The target, a GLPGLI family protein from Chryseobacterium: MKNFTLIPVLILNSFLYSQQKIEIRIKRIIEFEKSYVFKFKNLKTRKVDYFFSYKKDTCDSGAKICKGKKYVIVMSEFTIPHQNDGNTYLMQIDDFTLPSDYKLYYSDNVKGLYVCK

The starting antibody Fv: VH: EVQLVQSGAEVKKPGASVKVSCKASGYTFGDYFIHWVRQAPGQGLEWIGGIHDGLDIIKYRRKFQGRVTMTADTSTSTVYMELSSLRSEDTAVYYCTRLKATSGGNLLDYWGQGTLVTVSS VL: DVQVTQSPSSLSASVGDRVTITCRSSQSLLHYNGNNQLSWYLHKPGKAPQLLIYGASTRASGVPDRFSGSGSGTDFTLTISSLQPEDFATYYCLQGLFLPLTFGQGTKVEIK

This is the structural model for those sequences.
């Protein structure tokens, strides 16, 4: 159902499906060739983590995501198979890299720069 | 054309600090990690740390934690590496290099010309 | 830290020789996206390192086809099919999957 940036090997073993409703403040929006990456603060835990969206995805109507603004986003943690529990792993999504000591999320209702209705 | 241009050679005494700059051009500065790698005389290449200006991420190799500070100036597309409490074993050529993430793998495709830092009493 | 070990540490060769350098990682470098996160670099004194191969086997732009890479998981090989005068240098492999990034100790290729 979801358009993950997936290589076929990843599809076989690696889906995390648990959704979380997270109240966040957007700290930074970073534009890559095919993706937007959003640095956010979780307002309950105070942790800073990331979620991403694809530029090609669109919604007919929605609220634009802006730096400094608060949102409640339903997100799933993007997880990978256990590769090495003791090391920082360089997660690579198409056109960007994120060290694994940060959490990366994906949301069904965020398309491009918008929270879709 | 992608270029990484580093500041000139430095001679320092033990206990001092050095700050090496790396000015990037020819690409979108914030899209890539810039890593620092050094080579001491007679030794191999050693990763020190890296900074991603766009993602606002900085990572240091553990042995340098507490002595190294990396910063970026987005307006000049320049990364700085400052190494403090210098010792003679910090004598090395210091390189900045760009990590490119591709579907075919991670790679260090462009390197600065190197900066010799000599630490002697 | 992931350890990366090159063999041999040095070798002597003549122009036209086939040269093989190996790199062994203490952990698999196969990324979950299917790519091996190993790259090879050429380094000459007084010059910056130069990328040769990435993804274990993909030649970087502008690198002559006499350079080839192979291997997967923990064992990797760089081959120079016919050594040229400009190929006398030190060669390094790099694992790019884990932080800290780690280089092999280097292989010096010297003229016989």
């Amino acid at each position: 159902m979801k358009n993950f940036t997936l290589i076929p090997v990843l599809i076989l073993n690696s889906f995390l499906y648990s959704q979380q409703k997270i109240e966040i403040r957007i700290k930074r929006i970073i534009e890559f060739e095919k993706s937007y990456v959003f640095k956010f603060k979780n307002l309950k835990t105070r942790k800073v983590d990331y979620f991403f969206s694809y530029k090609k995805d669109t919604c007919d109507s929605g609220a634009k995501i802006c730096k400094g603004k608060k949102y409640v986003i339903v997100m799933s943690e993007f997880t990978i198979p256990h590769q090495n529990d003791g090391n920082t792993y360089l997660m690579q999504i198409d056109d960007f890299t994120l060290p694994s000591d940060y959490k990366l999320y994906y949301s069904d209702n965020v398309k491009g720069l918008y929270v879709c209705k | 054309e992608v270029q990484l241009v580093q500041s000139g050679a430095e001679v320092k005494k033990p206990g001092a600090s050095v700050k090496v700059s790396c000015k990037a051009s020819g690409y979108t500065f914030g899209d890539y990690f810039i890593h620092w790698v050094r080579q001491a005389p007679g030794q191999g290449l050693e990763w020190i740390g890296g900074i991603h200006d766009g993602l606002d991420i900085i990572k240091y190799r553990r042995k340098f934690q507490g002595r190294v500070t990396m910063t970026a100036d987005t307006s000049t597309s320049t990364v700085y590496m400052e190494l403090s409490s210098l010792r003679s074993e910090d004598t090395a050529v210091y390189y900045c290099t760009r990590l490119k993430a591709t579907s075919g793998g991670n790679l260090l495709d462009y390197w600065g010309q190197g900066t010799l830092v000599t630490v002697s009493s | 830290d992931v350890q990366v070990t090159q063999s041999p540490s040095s070798l002597s060769a003549s122009v036209g020789d086939r040269v093989t350098i190996t790199c062994r990682s203490s952990q698999s470098l196969l990324h979950y996206n299917g790519n091996n996160q190993l790259s090879w670099y050429l380094h000459k004194p007084g010059k910056a390192p130069q990328l040769l191969i990435y993804g274990a086997s993909t030649r970087a732009s502008g690198v002559p086809d006499r350079f080839s890479g192979s291997g997967s998981g923990t064992d990797f090989t760089l081959t120079i099919s016919s050594l040229q005068p400009e190929d006398f240098a030190t060669y390094y492999c790099l694992q790019g999957l884990f932080l800290p990034l780690t280089f092999g100790q280097g292989t010096k290729v010297e003229i016989k």

The site is a patch of target strands and the loops beside them. CDR-H2 of VH covers a hydrophobic cluster of target Ile30, Phe32, Val37 and Tyr50, bordered by the charged Arg28, Lys39 and Asp101. CDR-L1 and CDR-L3 of VL lie against target Ile80 and the stretch from Asn87 to Gln92, and CDR-H3 also reaches Gln92.

Residues are numbered sequentially along each chain, not by an antibody scheme. All structures and binding effects here are computed predictions, and none has been measured. Each step applies one or more swaps to the baseline, the best design so far.

The first step pairs VH H52V with VH L55V and is predicted to weaken binding greatly. In CDR-H2, His52 rests against target Phe32, while Leu55 fits among target Ile30, Phe32, Val37 and Tyr50. The variant cannot be placed reliably on the target. Valine is hydrophobic but may be too short to reach these partners, though the two swaps cannot be judged separately.

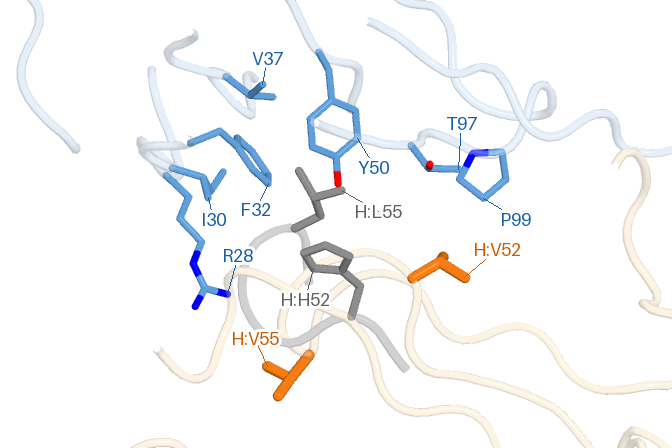
VH L55V and H52V overlaid on the baseline pose near target Ile30, Phe32, Val37 and Tyr50, with old side chains gray, new ones orange and target residues blue. Throughout, dashed lines are the polar contacts of just the one model drawn; some don't hold up in repeat predictions, and the text doesn't count them.

VH D31T comes out ahead in the prediction and joins the baseline. This CDR-H1 position only grazes target Glu31 and Phe32, both before and after, so the contacts do not explain the gain. One plausible reason is that neutral threonine removes a negative charge from beside the target glutamate.

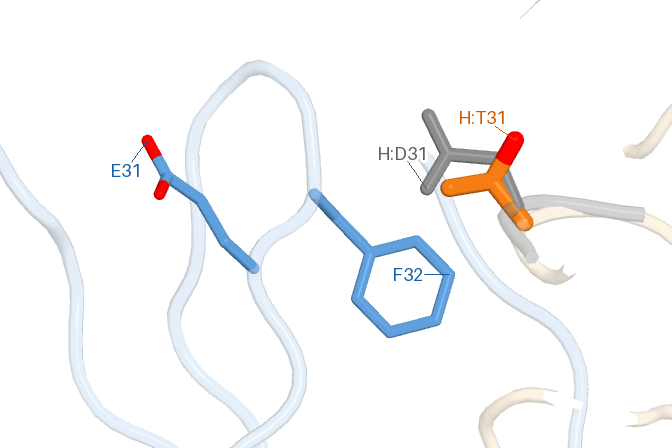
VH D31T beside target Glu31 and Phe32.

With VL Y32E and F98T, the modelled interaction gets much weaker. VL Tyr32 lies against target Ile80, Pro81 and Tyr89, and VL Phe98 against target Asn87 and Tyr89. No dependable pose emerges for the variant. Trading both rings for polar side chains probably strips too much cover from target Tyr89.

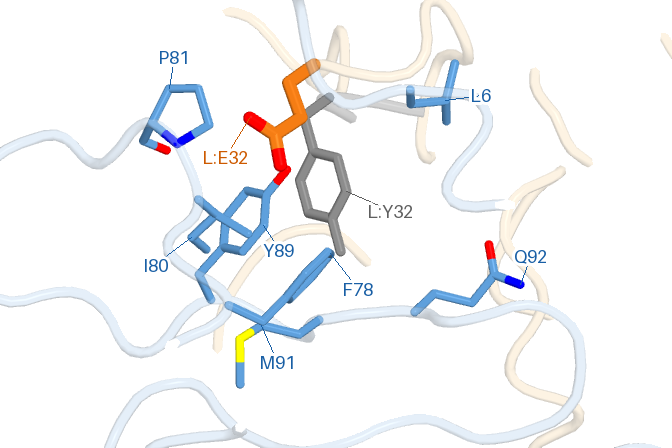
VL Y32E overlaid on the baseline pose near target Ile80, Pro81 and Tyr89.

Combining VH T31D, VH K100R and VL G96L gives a poorer predicted binder. The restored VH Asp31 leans on target Phe32, VH position 100 has no lasting contact as either residue, and VL position 96 still just skims target Leu90. Elsewhere, VH Asn106 gains a hydrogen bond to target Thr97, while VH Asp56 loses its packing against target Arg28. The returning negative charge is a reasonable suspect, given the earlier gain from removing it.

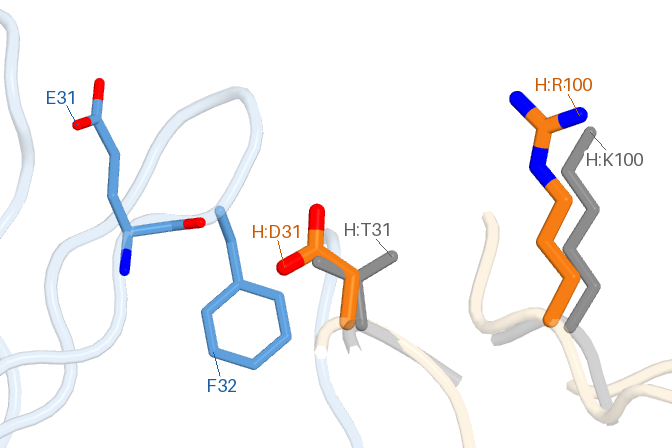
VH T31D and K100R, shown with target Glu31 and Phe32.

VH D53Y, VH A101D and VL G96W together are predicted to be very harmful. In the baseline, the backbone of VH Asp53 hydrogen-bonds to target Arg28, and VH Ala101 nestles against target Gln92, Phe96 and Thr97. The variant's placement is uncertain. A charge next to target Phe96 could be costly, and either large new ring could crowd its loop.

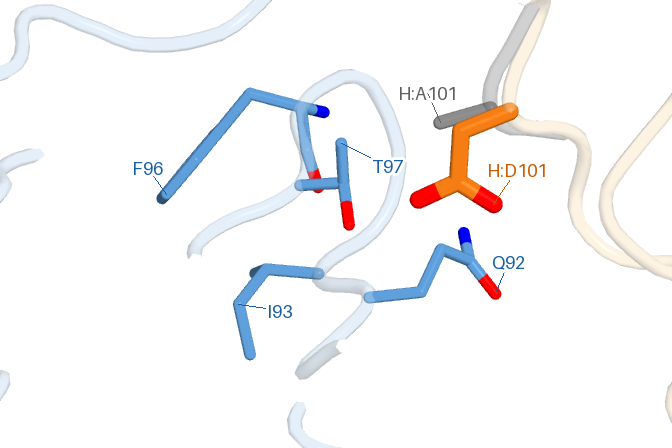
VH A101D overlaid on the baseline pose near target Gln92, Phe96 and Thr97.

The next step, VL L30K with H31Y, is predicted to strengthen binding, and both swaps are kept. VL His31 contacts target Tyr89 and Gln92 and hydrogen-bonds to the backbone of target Leu90. Tyrosine keeps that packing, extends to target Ile80, and bonds to the Gln92 backbone instead. VL Lys30 only brushes target His82, so the longer reach of tyrosine is the likelier explanation, although it is not tested alone. Neighbours adjust too: VL Phe98 picks up target Asn84, while VL Tyr32 lets go of target Tyr89 and VH Ala101 of target Phe96.

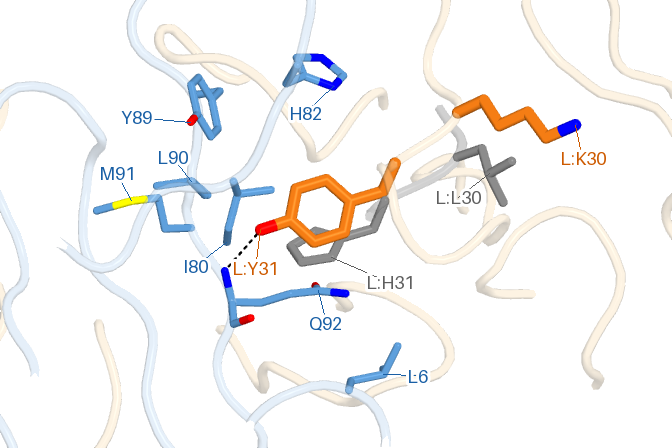
VL H31Y and L30K with target Ile80, His82, Tyr89 and Gln92.

VL Y32N comes out behind in the prediction. The tyrosine sits against target Leu10 and Ile80. Asparagine retains Ile80 and adds a hydrogen bond to the backbone of target Pro81, and VL Gln27 now meets target Asp85. In this setting, the new contacts apparently do not repay the loss of the ring's nonpolar surface.

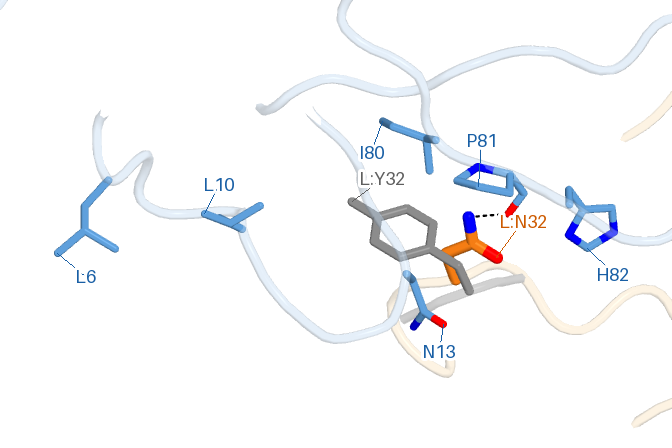
VL Y32N among target Leu10, Asn13, Ile80 and Pro81.

VH L55H makes a far poorer predicted binder, with no reliable docking arrangement. As a single swap, it shows that this position matters by itself. The flat, polar histidine ring is probably a bad match for target Ile30, Phe32, Val37 and Tyr50, which surround the leucine.

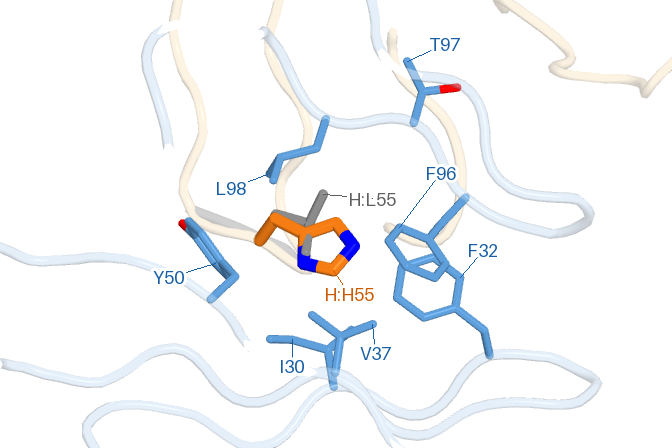
VH L55H overlaid on the baseline pose among target Ile30, Phe32, Val37 and Tyr50.

Under VH I57F, the modelled interaction gets weaker. Isoleucine touches target Tyr50, Pro99 and Tyr102, and phenylalanine exchanges Tyr50 for Asp101. Some contacts appear nearby, including VH Leu55 against target Leu98, but that leucine loses target Ile30 and Val37. The larger ring seems to pull its neighbour out of the hydrophobic cluster, which is why contacts beyond the swapped residue are worth checking.

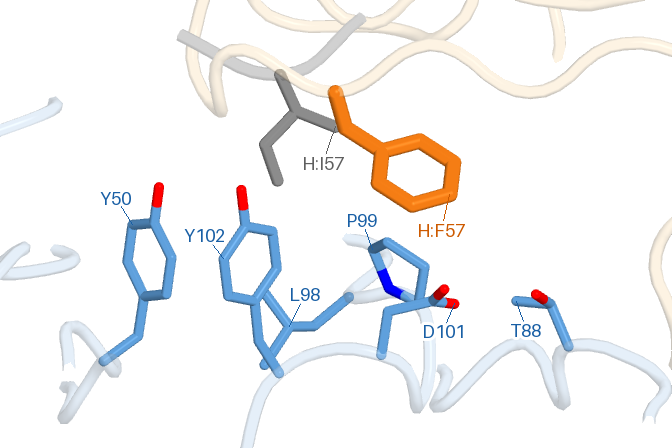
VH I57F with target Tyr50, Pro99, Asp101 and Tyr102.

VH L108E, VL Y32N and VL G96L yield a better predicted binder, and all three enter the baseline. VL Asn32 gives up target Leu10 and keeps Ile80, and this time it also lies against target Asn13 and hydrogen-bonds to it through its own backbone. VH position 108 has no stable target contact before or after, and VL position 96 stays at the fringe of target Leu90. In CDR-H3, VH Ser103 gains a hydrogen bond to target Gln92 as VH Thr102 loses one, and VL Gln27 reaches target Asp85. Both VL swaps appear in earlier losing steps, so context seems to matter. The loops may settle differently in this combination, but no single swap can take the credit.

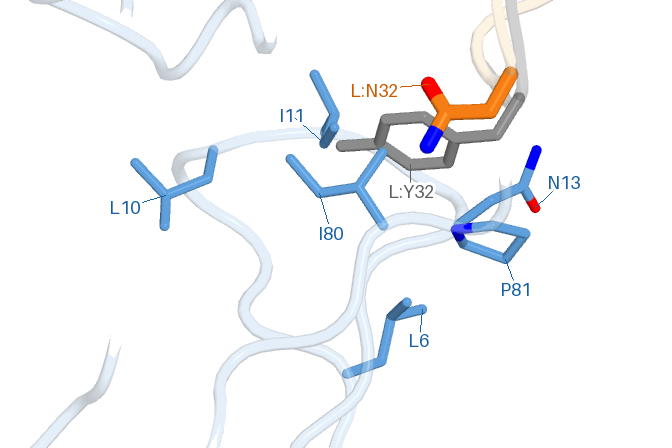
VL Y32N with target Leu10, Ile11, Asn13 and Ile80.

VH L55W with VL Q27N is predicted to weaken binding sharply, and the variant finds no trustworthy pose. Tryptophan is hydrophobic but probably too bulky for the space leucine fills. Shortening VL Gln27 may also cost its contact with target Asp85.

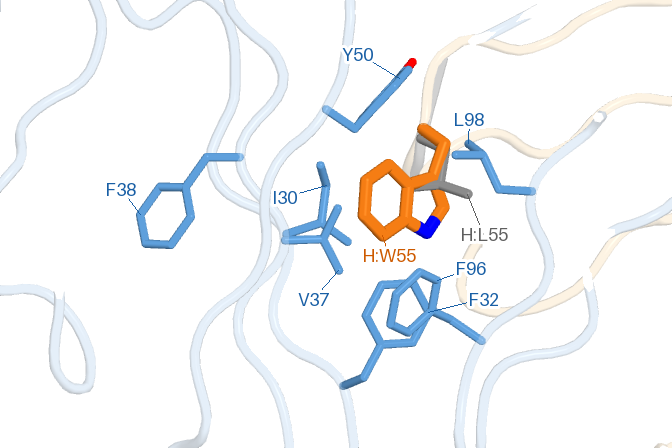
VH L55W overlaid on the baseline pose among target Ile30, Phe32, Val37 and Tyr50.

A step with VH D56I, VH S103I and VL L96N comes out far behind in the prediction. VH Asp56 forms salt bridges with target Arg28 and Lys39, and the side chain of VH Ser103 hydrogen-bonds to target Gln92. An isoleucine side chain can do neither, which may be why the pose shifts. VH Ile56 ends up against target Phe52 and Phe78, VL Asn96 has no lasting partner, and VH contacts with target Phe32 and Pro99 are lost.

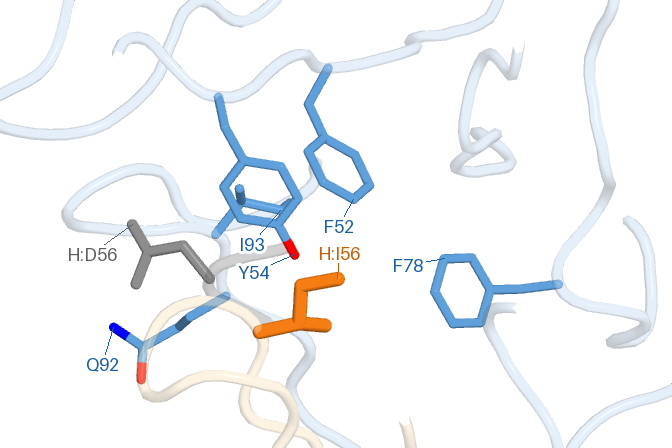
VH D56I near target Phe52 and Phe78, with the baseline binder overlaid on the variant's pose.

VL Y31I is predicted to be very harmful. Tyrosine spans target Ile80, Tyr89 and Gln92, whereas isoleucine holds on to nothing. The binder shifts, and both VH Ser103 and VL Gln37 lose hydrogen bonds to target Gln92. Hydrophobicity alone seems insufficient here without the ring's reach and a hydrogen-bonding group.

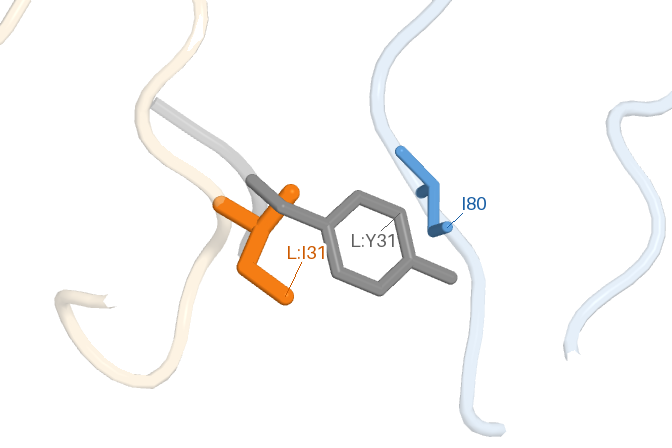
VL Y31I and target Ile80, with the baseline binder overlaid on the variant's pose.

With VH L55S, the modelled interaction becomes far weaker and the binder has no clear placement. Small, polar serine would leave the target's hydrophobic cluster mostly uncovered. Alongside the valine, histidine and tryptophan variants, this suggests that the position needs both leucine's size and its nonpolar character.

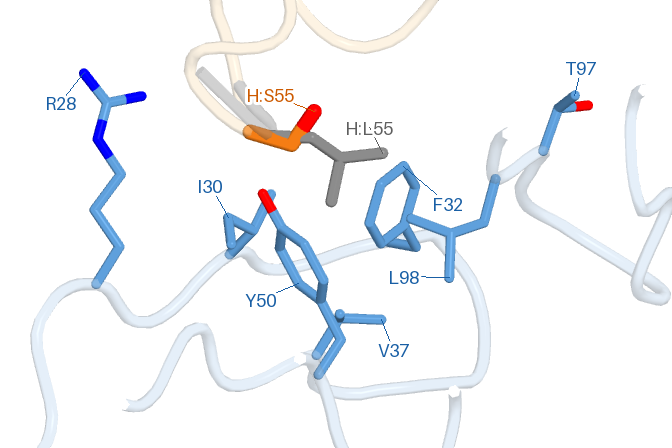
VH L55S overlaid on the baseline pose among target Ile30, Phe32, Val37 and Tyr50.

VL N33Y produces a much poorer predicted binder. The asparagine makes only glancing contact with target Ile11 and Asn13, while the tyrosine lands on target Lys103 in a different pose altogether. The original arrangement may have no room for a ring, or asparagine may help shape CDR-L1. A light contact does not guarantee that a position is free to change.

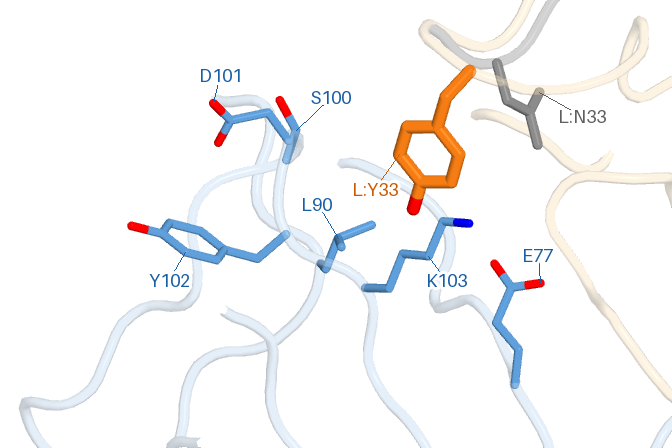
VL N33Y near target Asp101, Tyr102 and Lys103, with the baseline binder overlaid on the variant's pose.

VL F98V is predicted to be harmless, leaving binding about the same, and the baseline keeps phenylalanine. Valine touches the same target residues, Asn87 and Tyr89, while VL Gln27 leaves target Asp85 to hydrogen-bond with both. An aromatic ring therefore seems optional at this CDR-L3 position.

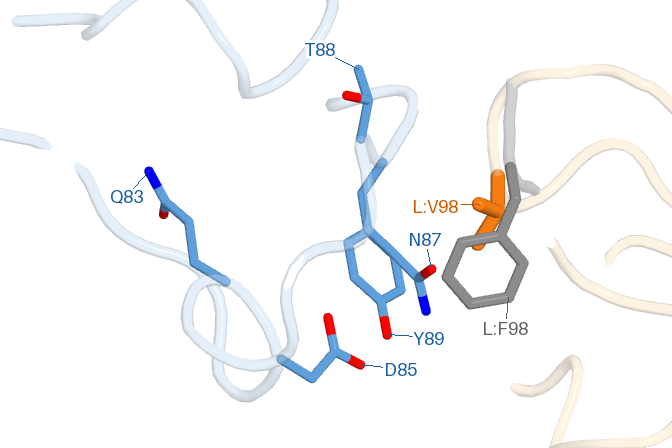
VL F98V with target Asp85, Asn87 and Tyr89.

VH G54D, VH G104D and VL N32D are together predicted to weaken binding severely. All three original residues hydrogen-bond through their backbones, to target Arg28, Ile93 and Asn13 respectively. The variant cannot be docked with confidence. Replacing the glycines may distort closely fitting loops, and the added charges may be costly to bury, but the causes cannot be separated.

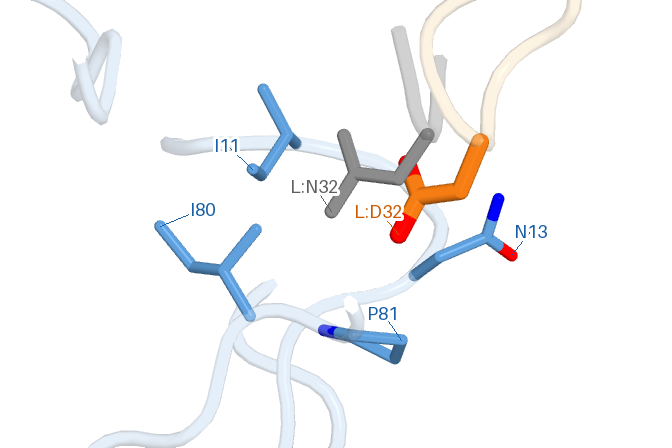
VL N32D overlaid on the baseline pose near target Ile11, Asn13, Ile80 and Pro81.

The best design overall carries VH D31T and L108E with VL L30K, H31Y, Y32N and G96L. It is a far better predicted binder than the start, and its interface is modelled with confidence.

Its sequence: VH: EVQLVQSGAEVKKPGASVKVSCKASGYTFGTYFIHWVRQAPGQGLEWIGGIHDGLDIIKYRRKFQGRVTMTADTSTSTVYMELSSLRSEDTAVYYCTRLKATSGGNLEDYWGQGTLVTVSS VL: DVQVTQSPSSLSASVGDRVTITCRSSQSLKYNNGNNQLSWYLHKPGKAPQLLIYGASTRASGVPDRFSGSGSGTDFTLTISSLQPEDFATYYCLQLLFLPLTFGQGTKVEIK

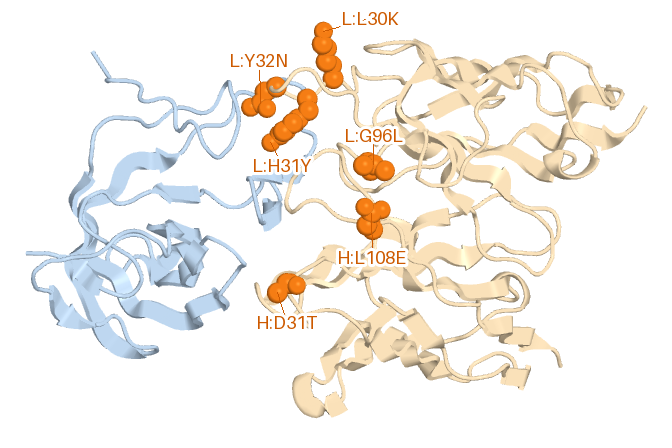
The final complex, with the target pale blue, the binder pale orange and side chains that differ from the start as orange spheres.

On the VH side, the predictions favor a closely fitted CDR-H2. Leu55 fills the cluster of target Ile30, Phe32, Val37 and Tyr50, and isoleucine does better than phenylalanine at position 57. Complementary charges surround them, with VH Asp56 facing target Arg28 and Lys39, and VH Lys59 facing target Asp101. Near target Glu31, threonine is preferred to aspartate at VH 31. The small CDR-H3 residues Ser103, Gly104 and Gly105 hydrogen-bond along target Gln92 to Asp94.

On the VL side, the predictions favor a hydrogen-bonding aromatic, Tyr31, across target Ile80, Tyr89 and Gln92. VL Leu97 and Leu99 supply packing and pair their backbones with target Leu90 and Thr88. VL 98 accepts either phenylalanine or valine, while VL Asn32 comes out ahead only in combination with other swaps.

The changes to avoid are smaller, polar or bulkier replacements for VH Leu55, isoleucine at VL 31, and a large ring at VH 57 or VL 33. Combinations that remove the VH Asp56 salt bridges or put aspartates in place of the interface glycines are also predicted to weaken binding greatly.